# Side-chain swaps in a minibinder against an AraC-like DNA-binding protein

The target was an AraC-like DNA-binding protein from Alcaligenaceae, possibly a single domain of it. The site comprised helices and connecting loops toward the C-terminal end of the sequence.

Target sequence: MLGQPHNYREALLHNAPTPQPAYITRAQDYIAEHCGQPITINDIAAHAAISVRSLHAGFQHYHGTTPMAYLKLVRLQRVREELLRARASNTQTSVTQVALDWGFSHFGHFSNAYRRQFNELPSQTLRG

Starting binder, 82 residues: GPSAAELRRLHERYLEEDLEEVRREARERRGSPEAADDFFRRLRDQFMERLGRLVDDPQALDDEFLEAMDRMEREYERLMNQ

In silico complex, binder last:
């Protein structure tokens, strides 16, 4: 079994962004712009102008994750941002509709992922 | 925000999709199909009974759905850890 790269710990200690190839940036930008749509790994790879296999390898090397897991993380962040805005403005908001709007079609999976990521339920974010 | 009718349709769709996924996973893990079906029927009945009491209040419908999904997740974890 191959060991983990030594550079990961050093990057954390310096608290600086790790330089990354342009195709990773293109993929992240595409995800950020289109995360509310039912995009696929093929869509992301095509926009980044790279094969699916190379995209996976790059995301694993530079971020320790997969492109689809990164997409899921971005979606969770967008739901949270929307819920916080709704709380601040006293806007009547449905957590289930917000989750759907950001691409979550399986609510049990969304709710569990949200709690794991933010250590609270989406309804707790909305109500404070 | 969505009307009570719109939320009921959305909640029903989520429930169907989530329950089908949980049913499929339980079958793949050597679960009894009958036990999985019984579990999901009971959960659906509990949810529909509570939902019926809140028909015209969109906020209460959404809150009830969120609570039901949390209970479903806890019961699913209990079932899969037997």
């Amino acid at each position: 079994m191959l060991g983990q790269p030594h550079n990961y710990r050093e990057a954390l200690l310096h608290n600086a962004p790790t330089p990354q190839p342009a195709y990773i940036t293109r993929a992240q930008d595409y995800i950020a712009e289109h995360c509310g749509q039912p995009i696929t790994i093929n869509d992301i790879a095509a926009h980044a102008a790279i094969s699916v296999r190379s995209l996976h390898a790059g995301f694993q090397h530079y971020h320790g994750t997969t492109p689809m897991a990164y997409l899921k993380l971005v979606r969770l962040q967008r739901v949270r941002e929307e819920l916080l805005r709704a709380r601040a403005s006293n806007t009547q908001t449905s957590v289930t509709q917000v989750a759907l709007d950001w691409g979550f079609s399986h609510f049990g999976h969304f709710s569990n992922a949200y709690r794991r990521q933010f250590n609270e339920l989406p309804s707790q974010t909305l109500r404070g | 925000g969505p009307s009570a009718a719109e939320l009921r349709r959305l909640h029903e769709r989520y429930l169907e999709e989530d329950l089908e996924e949980v049913r499929r996973e339980a079958r793949e893990r050597r679960g009894s199909p009958e036990a999985a079906d019984d579990f999901f029927r009971r959960l659906r009945d509990q949810f529909m009974e509570r939902l019926g009491r809140l028909v015209d209040d969109p906020q209460a419908l959404d809150d009830e759905f969120l609570e039901a999904m949390d209970r479903m997740e806890r019961e699913y974890e209990r079932l899969m850890n037997q």

Helices 1 and 3 of the binder initially covered target Val95, Thr96, Leu100 and Phe107, a largely nonpolar patch with polar edges. Below, residues numbered up to 82 are the binder's, and higher numbers are the target's. Each variant was made from and compared with the incumbent, the best design at that point. Every structure and every gain, loss or neutral effect was estimated by computation, not measured.

## 1. Positions 11, 69 and 73

Serine in place of His11, isoleucine in place of Met69 and serine in place of Glu73 together had a negative predicted effect. His11 had hydrogen-bonded to target Thr96, while Met69 had rested against Phe107 and Glu73 against Asn112. The variant could not be placed reliably on the target, and no single swap could be blamed.

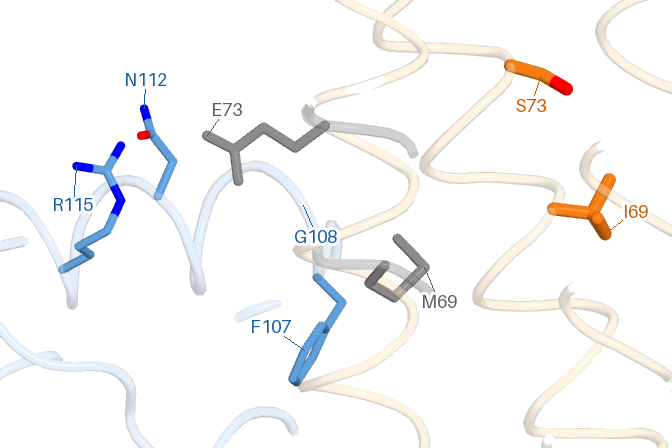
Serine in place of Glu73 and isoleucine in place of Met69, laid onto the earlier pose near target Phe107 and Asn112, with old side chains gray, new ones orange and target residues blue. These views use one predicted model apiece and draw its polar contacts as dashes; a bond that most other predictions lack is treated as absent in the text.

## 2. Position 59

Leucine in place of Gln59 left predicted affinity about the same. On helix 3, glutamine had only grazed target Gln92, Thr93 and Arg127, whereas leucine settled against Gln92. Contacts lost at Pro2 and Asp18 may have offset this gain. The starting design remained the incumbent.

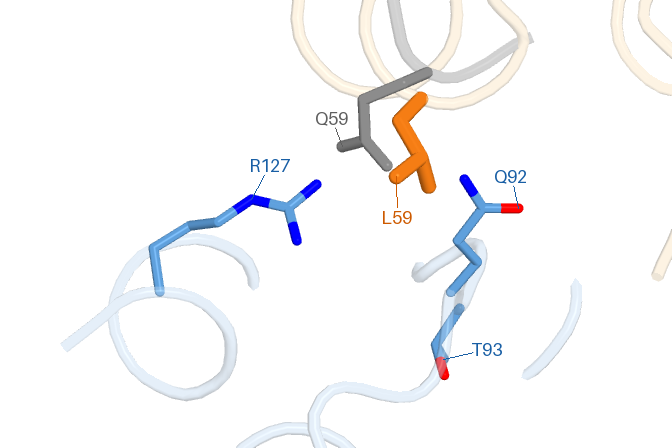
Leucine in place of Gln59, with target Gln92, Thr93 and Arg127.

## 3. Position 66

With phenylalanine in place of Leu66, predicted affinity increased greatly. This helix 3 residue kept its contacts with target Val95 and Phe107, added Thr96 and Phe110, and made a backbone hydrogen bond to Ser111. The larger ring probably filled the nonpolar patch more completely. Binder Asp70 also gained a hydrogen bond to target Asn112, although Tyr14 lost bonds to the target backbone. The variant became the incumbent.

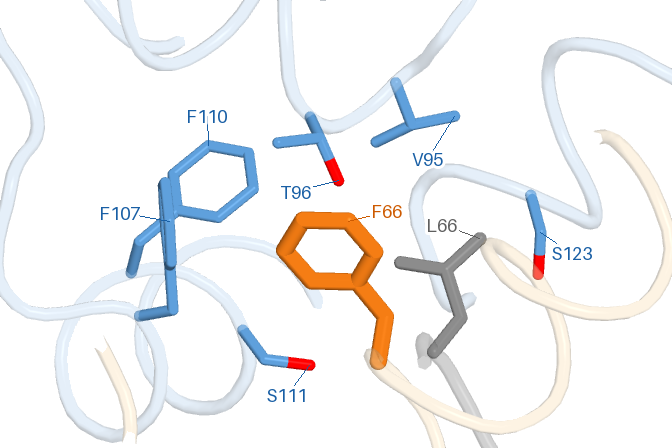
Phenylalanine in place of Leu66, with target Val95, Thr96, Phe107 and Phe110.

## 4. Position 10

Tyrosine in place of Leu10 was expected to hurt badly. From helix 1, leucine had lain against target Thr96 and Leu100, but tyrosine only skimmed Thr96, and neighboring His11 lost its close fit there. The rigid ring apparently suited this surface less well than a compact aliphatic group.

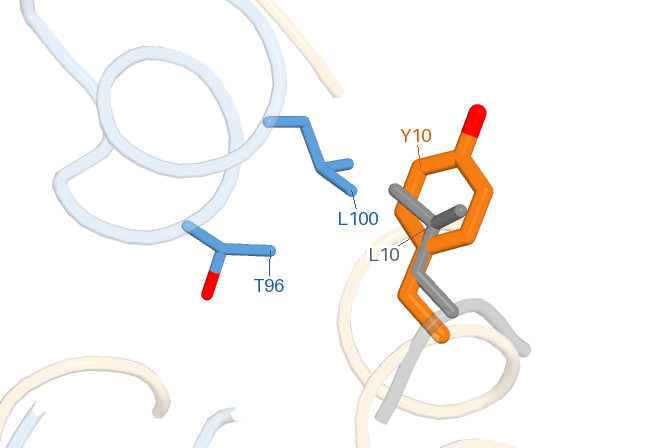
Tyrosine in place of Leu10, with target Thr96 and Leu100.

## 5. Position 69

Glutamine in place of Met69 sharply decreased predicted affinity. Methionine, on helix 3, had touched target Phe107 and Gly108, and glutamine retained only Phe107. A polar amide was probably a poor substitute for a hydrophobic side chain beside that aromatic ring.

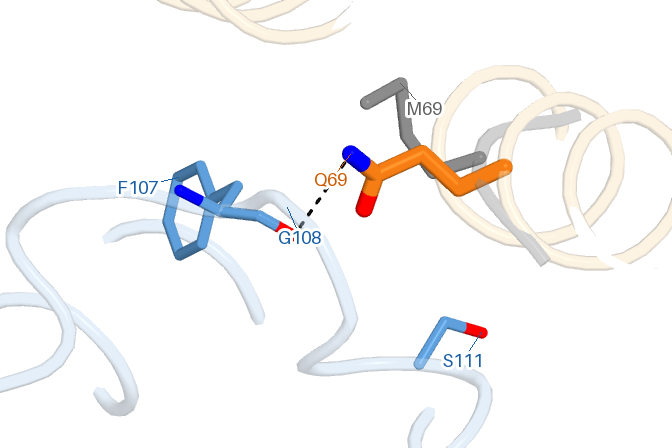
Glutamine in place of Met69, with target Phe107, Gly108 and Ser111.

## 6. Position 73

Serine in place of Glu73, now alone, had a neutral predicted effect and was not kept. Glutamate's contacts with target Gly108, His109 and Asn112 gave way to a hydrogen bond to Asn112, while Asp70 lost its own bond to that residue. This polar edge seemed to tolerate a smaller polar group.

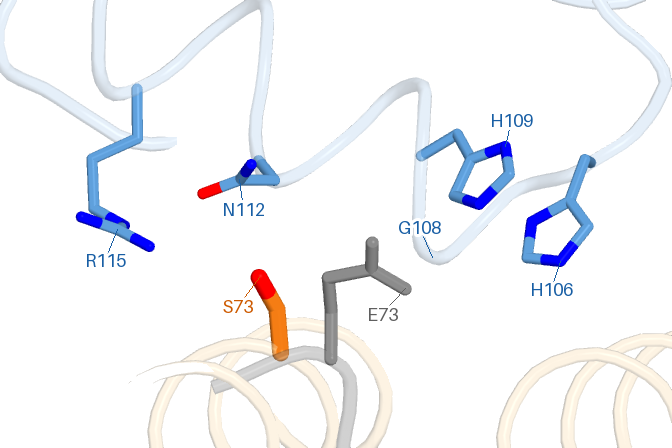
Serine in place of Glu73, with target Gly108, His109 and Asn112.

## 7. Position 59

For histidine in place of Gln59, the predicted effect was negative. In this incumbent, glutamine leaned on target Arg127, while histidine met Gln92 instead. Losing the Arg127 contact may have mattered, but leucine had reached Gln92 without penalty in the starting design, so the explanation remained uncertain.

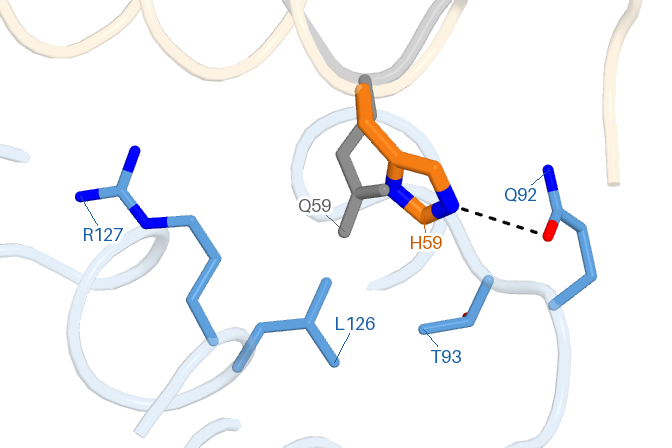
Histidine in place of Gln59, with target Gln92 and Arg127.

## 8. Position 62

Tyrosine in place of Asp62 caused a large decrease in predicted affinity. From helix 3, aspartate had hydrogen-bonded to target Ser94 and Thr96 and to the backbone of Val95 and Thr96. No dependable arrangement emerged for the variant. A carboxylate suits the exposed backbone NH groups at the start of a helix, a role that a bulky phenol presumably could not fill.

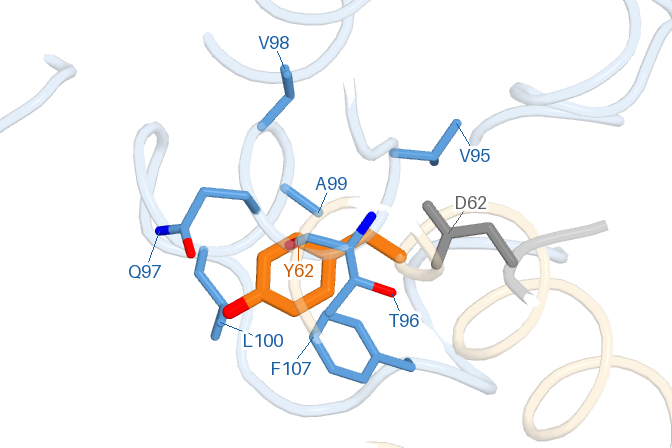
Tyrosine in place of Asp62, laid onto the earlier pose near target Val95, Thr96 and Gln97.

## 9. Position 14

Phenylalanine in place of Tyr14 was expected to hurt. Both rings reached from helix 1 to target Leu100, Ser105 and Phe107, so local contacts did not explain the result. Elsewhere, Leu10 parted from target Thr96, and Phe66 and Asp70 lost hydrogen bonds, possibly reflecting a shift of the binder.

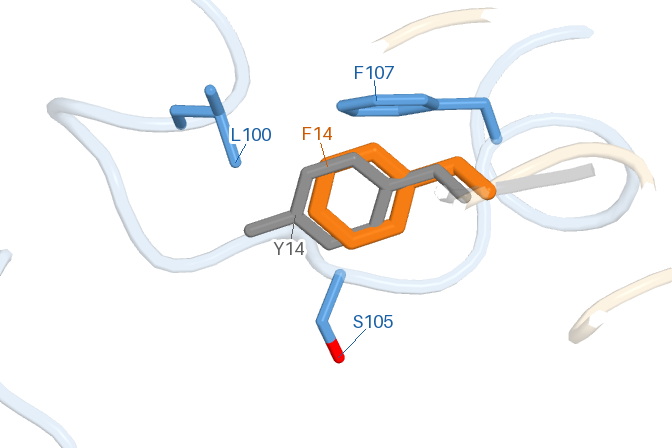
Phenylalanine in place of Tyr14, with target Leu100, Ser105 and Phe107.

## 10. Position 66

Tyrosine in place of Phe66 had a strongly negative predicted effect. The new side chain hydrogen-bonded to target Thr96 and stayed against Val95 and Phe110, but both it and Met69 lost contact with Phe107. Asp18 also lost its bond to the Phe107 backbone. Accommodating the hydroxyl appeared to disrupt the nonpolar center.

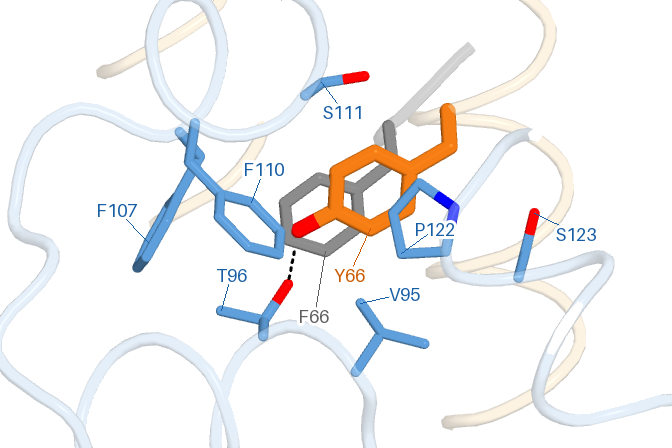
Tyrosine in place of Phe66, with target Val95, Thr96, Phe107 and Phe110.

## 11. Position 22

Tyrosine in place of Val22 was expected to help greatly. Valine, on helix 1, had made no lasting contact, whereas tyrosine reached target His106. Binder Glu25 and Glu73 gained hydrogen bonds to His109, although Glu21 lost one to His106. The longer aromatic side chain probably extended the interface along this target loop. The variant became the incumbent, carrying Phe66 and Tyr22.

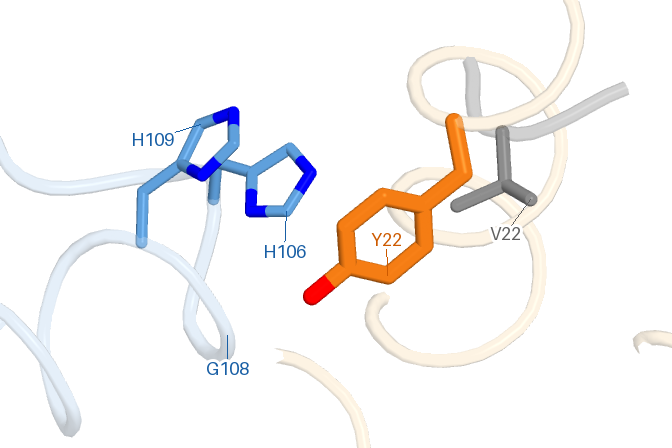
Tyrosine in place of Val22, with target His106, Gly108 and His109.

## 12. Positions 21, 22 and 66

With glutamine in place of Glu21, phenylalanine in place of Tyr22 and aspartate in place of Phe66, predicted affinity decreased steeply. Glu21 and Tyr22 had both touched target His106, and Phe66 had occupied the nonpolar patch. The variant's placement was uncertain. A charge among target Val95, Phe107 and Phe110 was a plausible cause, but that swap was not isolated.

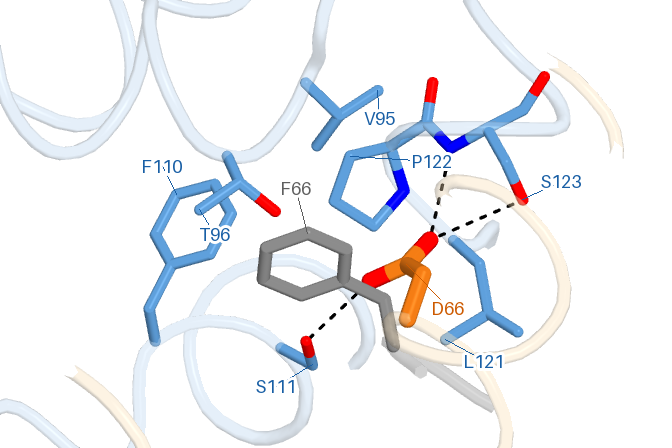
Aspartate in place of Phe66, with target Val95, Thr96 and Phe110.

## 13. Positions 2, 25 and 74

Serine in place of Pro2, leucine in place of Glu25 and threonine in place of Arg74 were jointly expected to hurt severely. Position 2, in the binder's opening loop, lost contact with target Ser94, and position 25 lost its hydrogen bond to His109. Thr74 removed a positive charge near target Arg115 and bonded to Asn112, but any benefit was apparently outweighed.

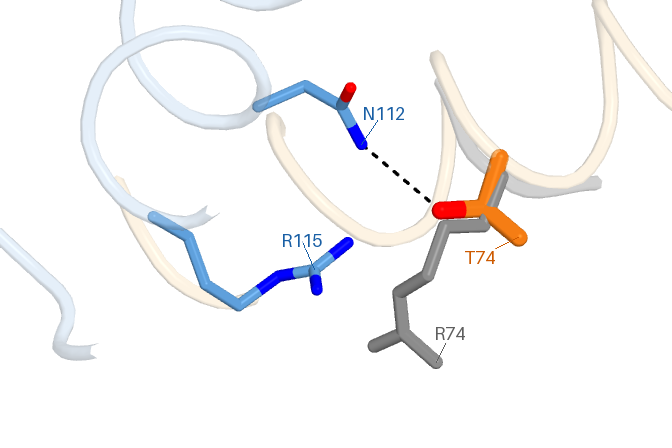
Threonine in place of Arg74, with target Asn112 and Arg115.

## 14. Position 73

Histidine in place of Glu73 made little difference to predicted affinity, and the incumbent stood. Histidine stayed against target Gly108 and Asn112 but gave up glutamate's contact and hydrogen bond with His109. As with serine, the result suggested that a negative charge was dispensable here.

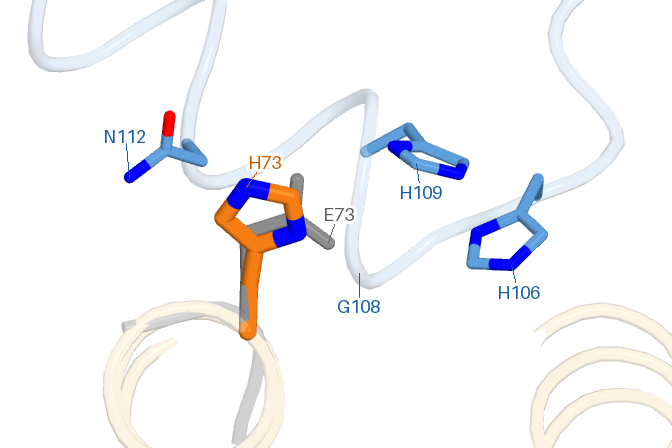
Histidine in place of Glu73, with target Gly108, His109 and Asn112.

## 15. Positions 18, 25 and 63

Combining serine in place of Asp18, phenylalanine in place of Glu25 and lysine in place of Asp63 gave a large negative predicted effect. Asp18 had hydrogen-bonded to the backbone of target Phe107 and Gly108, and Glu25 to His109, but neither replacement held a contact. Lys63 still touched Ser123 but lacked aspartate's salt bridge to Arg127. A new bridge from Glu77 to target Arg116 evidently did not compensate, though the cost of each swap remained unknown.

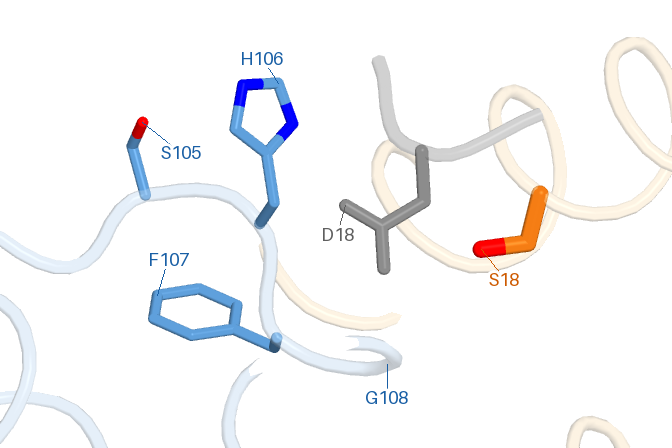
Serine in place of Asp18, with target His106, Phe107 and Gly108.

## 16. Positions 14, 40 and 62

Leucine in place of Tyr14, leucine in place of Phe40 and glutamate in place of Asp62 together had a positive predicted effect. Leu14 kept contact with target Phe107 but not Leu100 or Ser105. Position 40, on helix 2, had no consistent target contact before or after. Glu62 preserved aspartate's hydrogen bonds and fitted more closely against Ser94. Elsewhere, Asp18 gained contact with Phe107, Phe66 reached Pro122, and Asp63 hydrogen-bonded to Ser123. The binder may have seated better overall, but no swap could be credited individually. All three were kept.

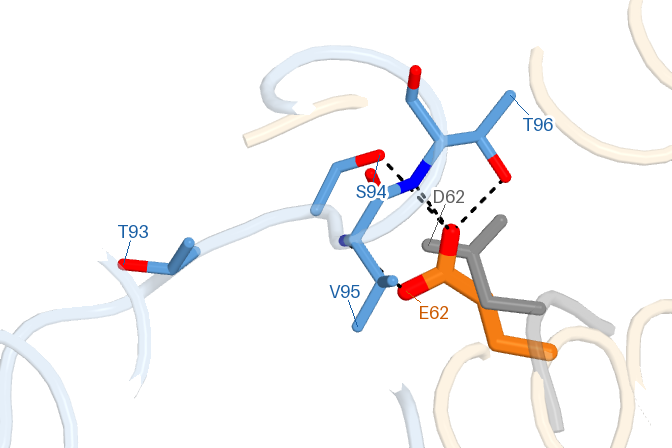
Glutamate in place of Asp62, with target Ser94, Val95 and Thr96.

## The final design

Variant 16 was the best design overall, with a large increase in predicted affinity over the start and a confidently modelled interface. Its new residues were Leu14, Tyr22, Leu40, Glu62 and Phe66.

Final sequence: GPSAAELRRLHERLLEEDLEEYRREARERRGSPEAADDFLRRLRDQFMERLGRLVDDPQALEDEFFEAMDRMEREYERLMNQ

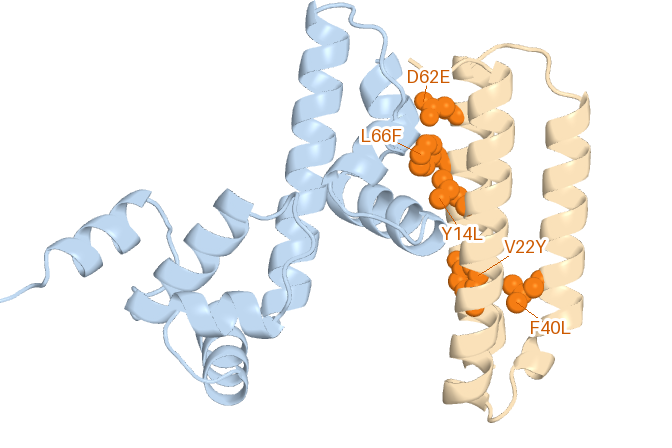
The whole final complex, with the target pale blue, the binder pale orange and side chains that differ from the start as orange spheres.

## What the target wants from a binder

The predictions favored a hydrophobic center over target Val95, Thr96, Leu100, Phe107 and Phe110, supplied by phenylalanine at binder position 66, leucine at 10 and methionine at 69. They also favored tyrosine over valine at 22, although its His106 contact was not evident in the final model.

Around that center, the favored designs placed carboxylates against the target backbone, with aspartate or glutamate at 62 and aspartate at 18. They also retained His11 beside target Thr96, Glu25 beside His109 and Asp63 beside Arg127, though the evidence for positions 11, 18, 25 and 63 came only from combined swaps. Position 73 accepted serine or histidine, and position 14 accepted leucine alongside other changes.

The predictions weighed heavily against tyrosine at 10, 62 or 66, glutamine at 69, and combinations that removed the acidic contacts at 18, 25 and 63 or put aspartate at 66. Phenylalanine at 14 and histidine at 59 were also disfavored. Added bulk appeared to help where it reached new target surface while preserving the nonpolar center and the carboxylate bonds to the target backbone.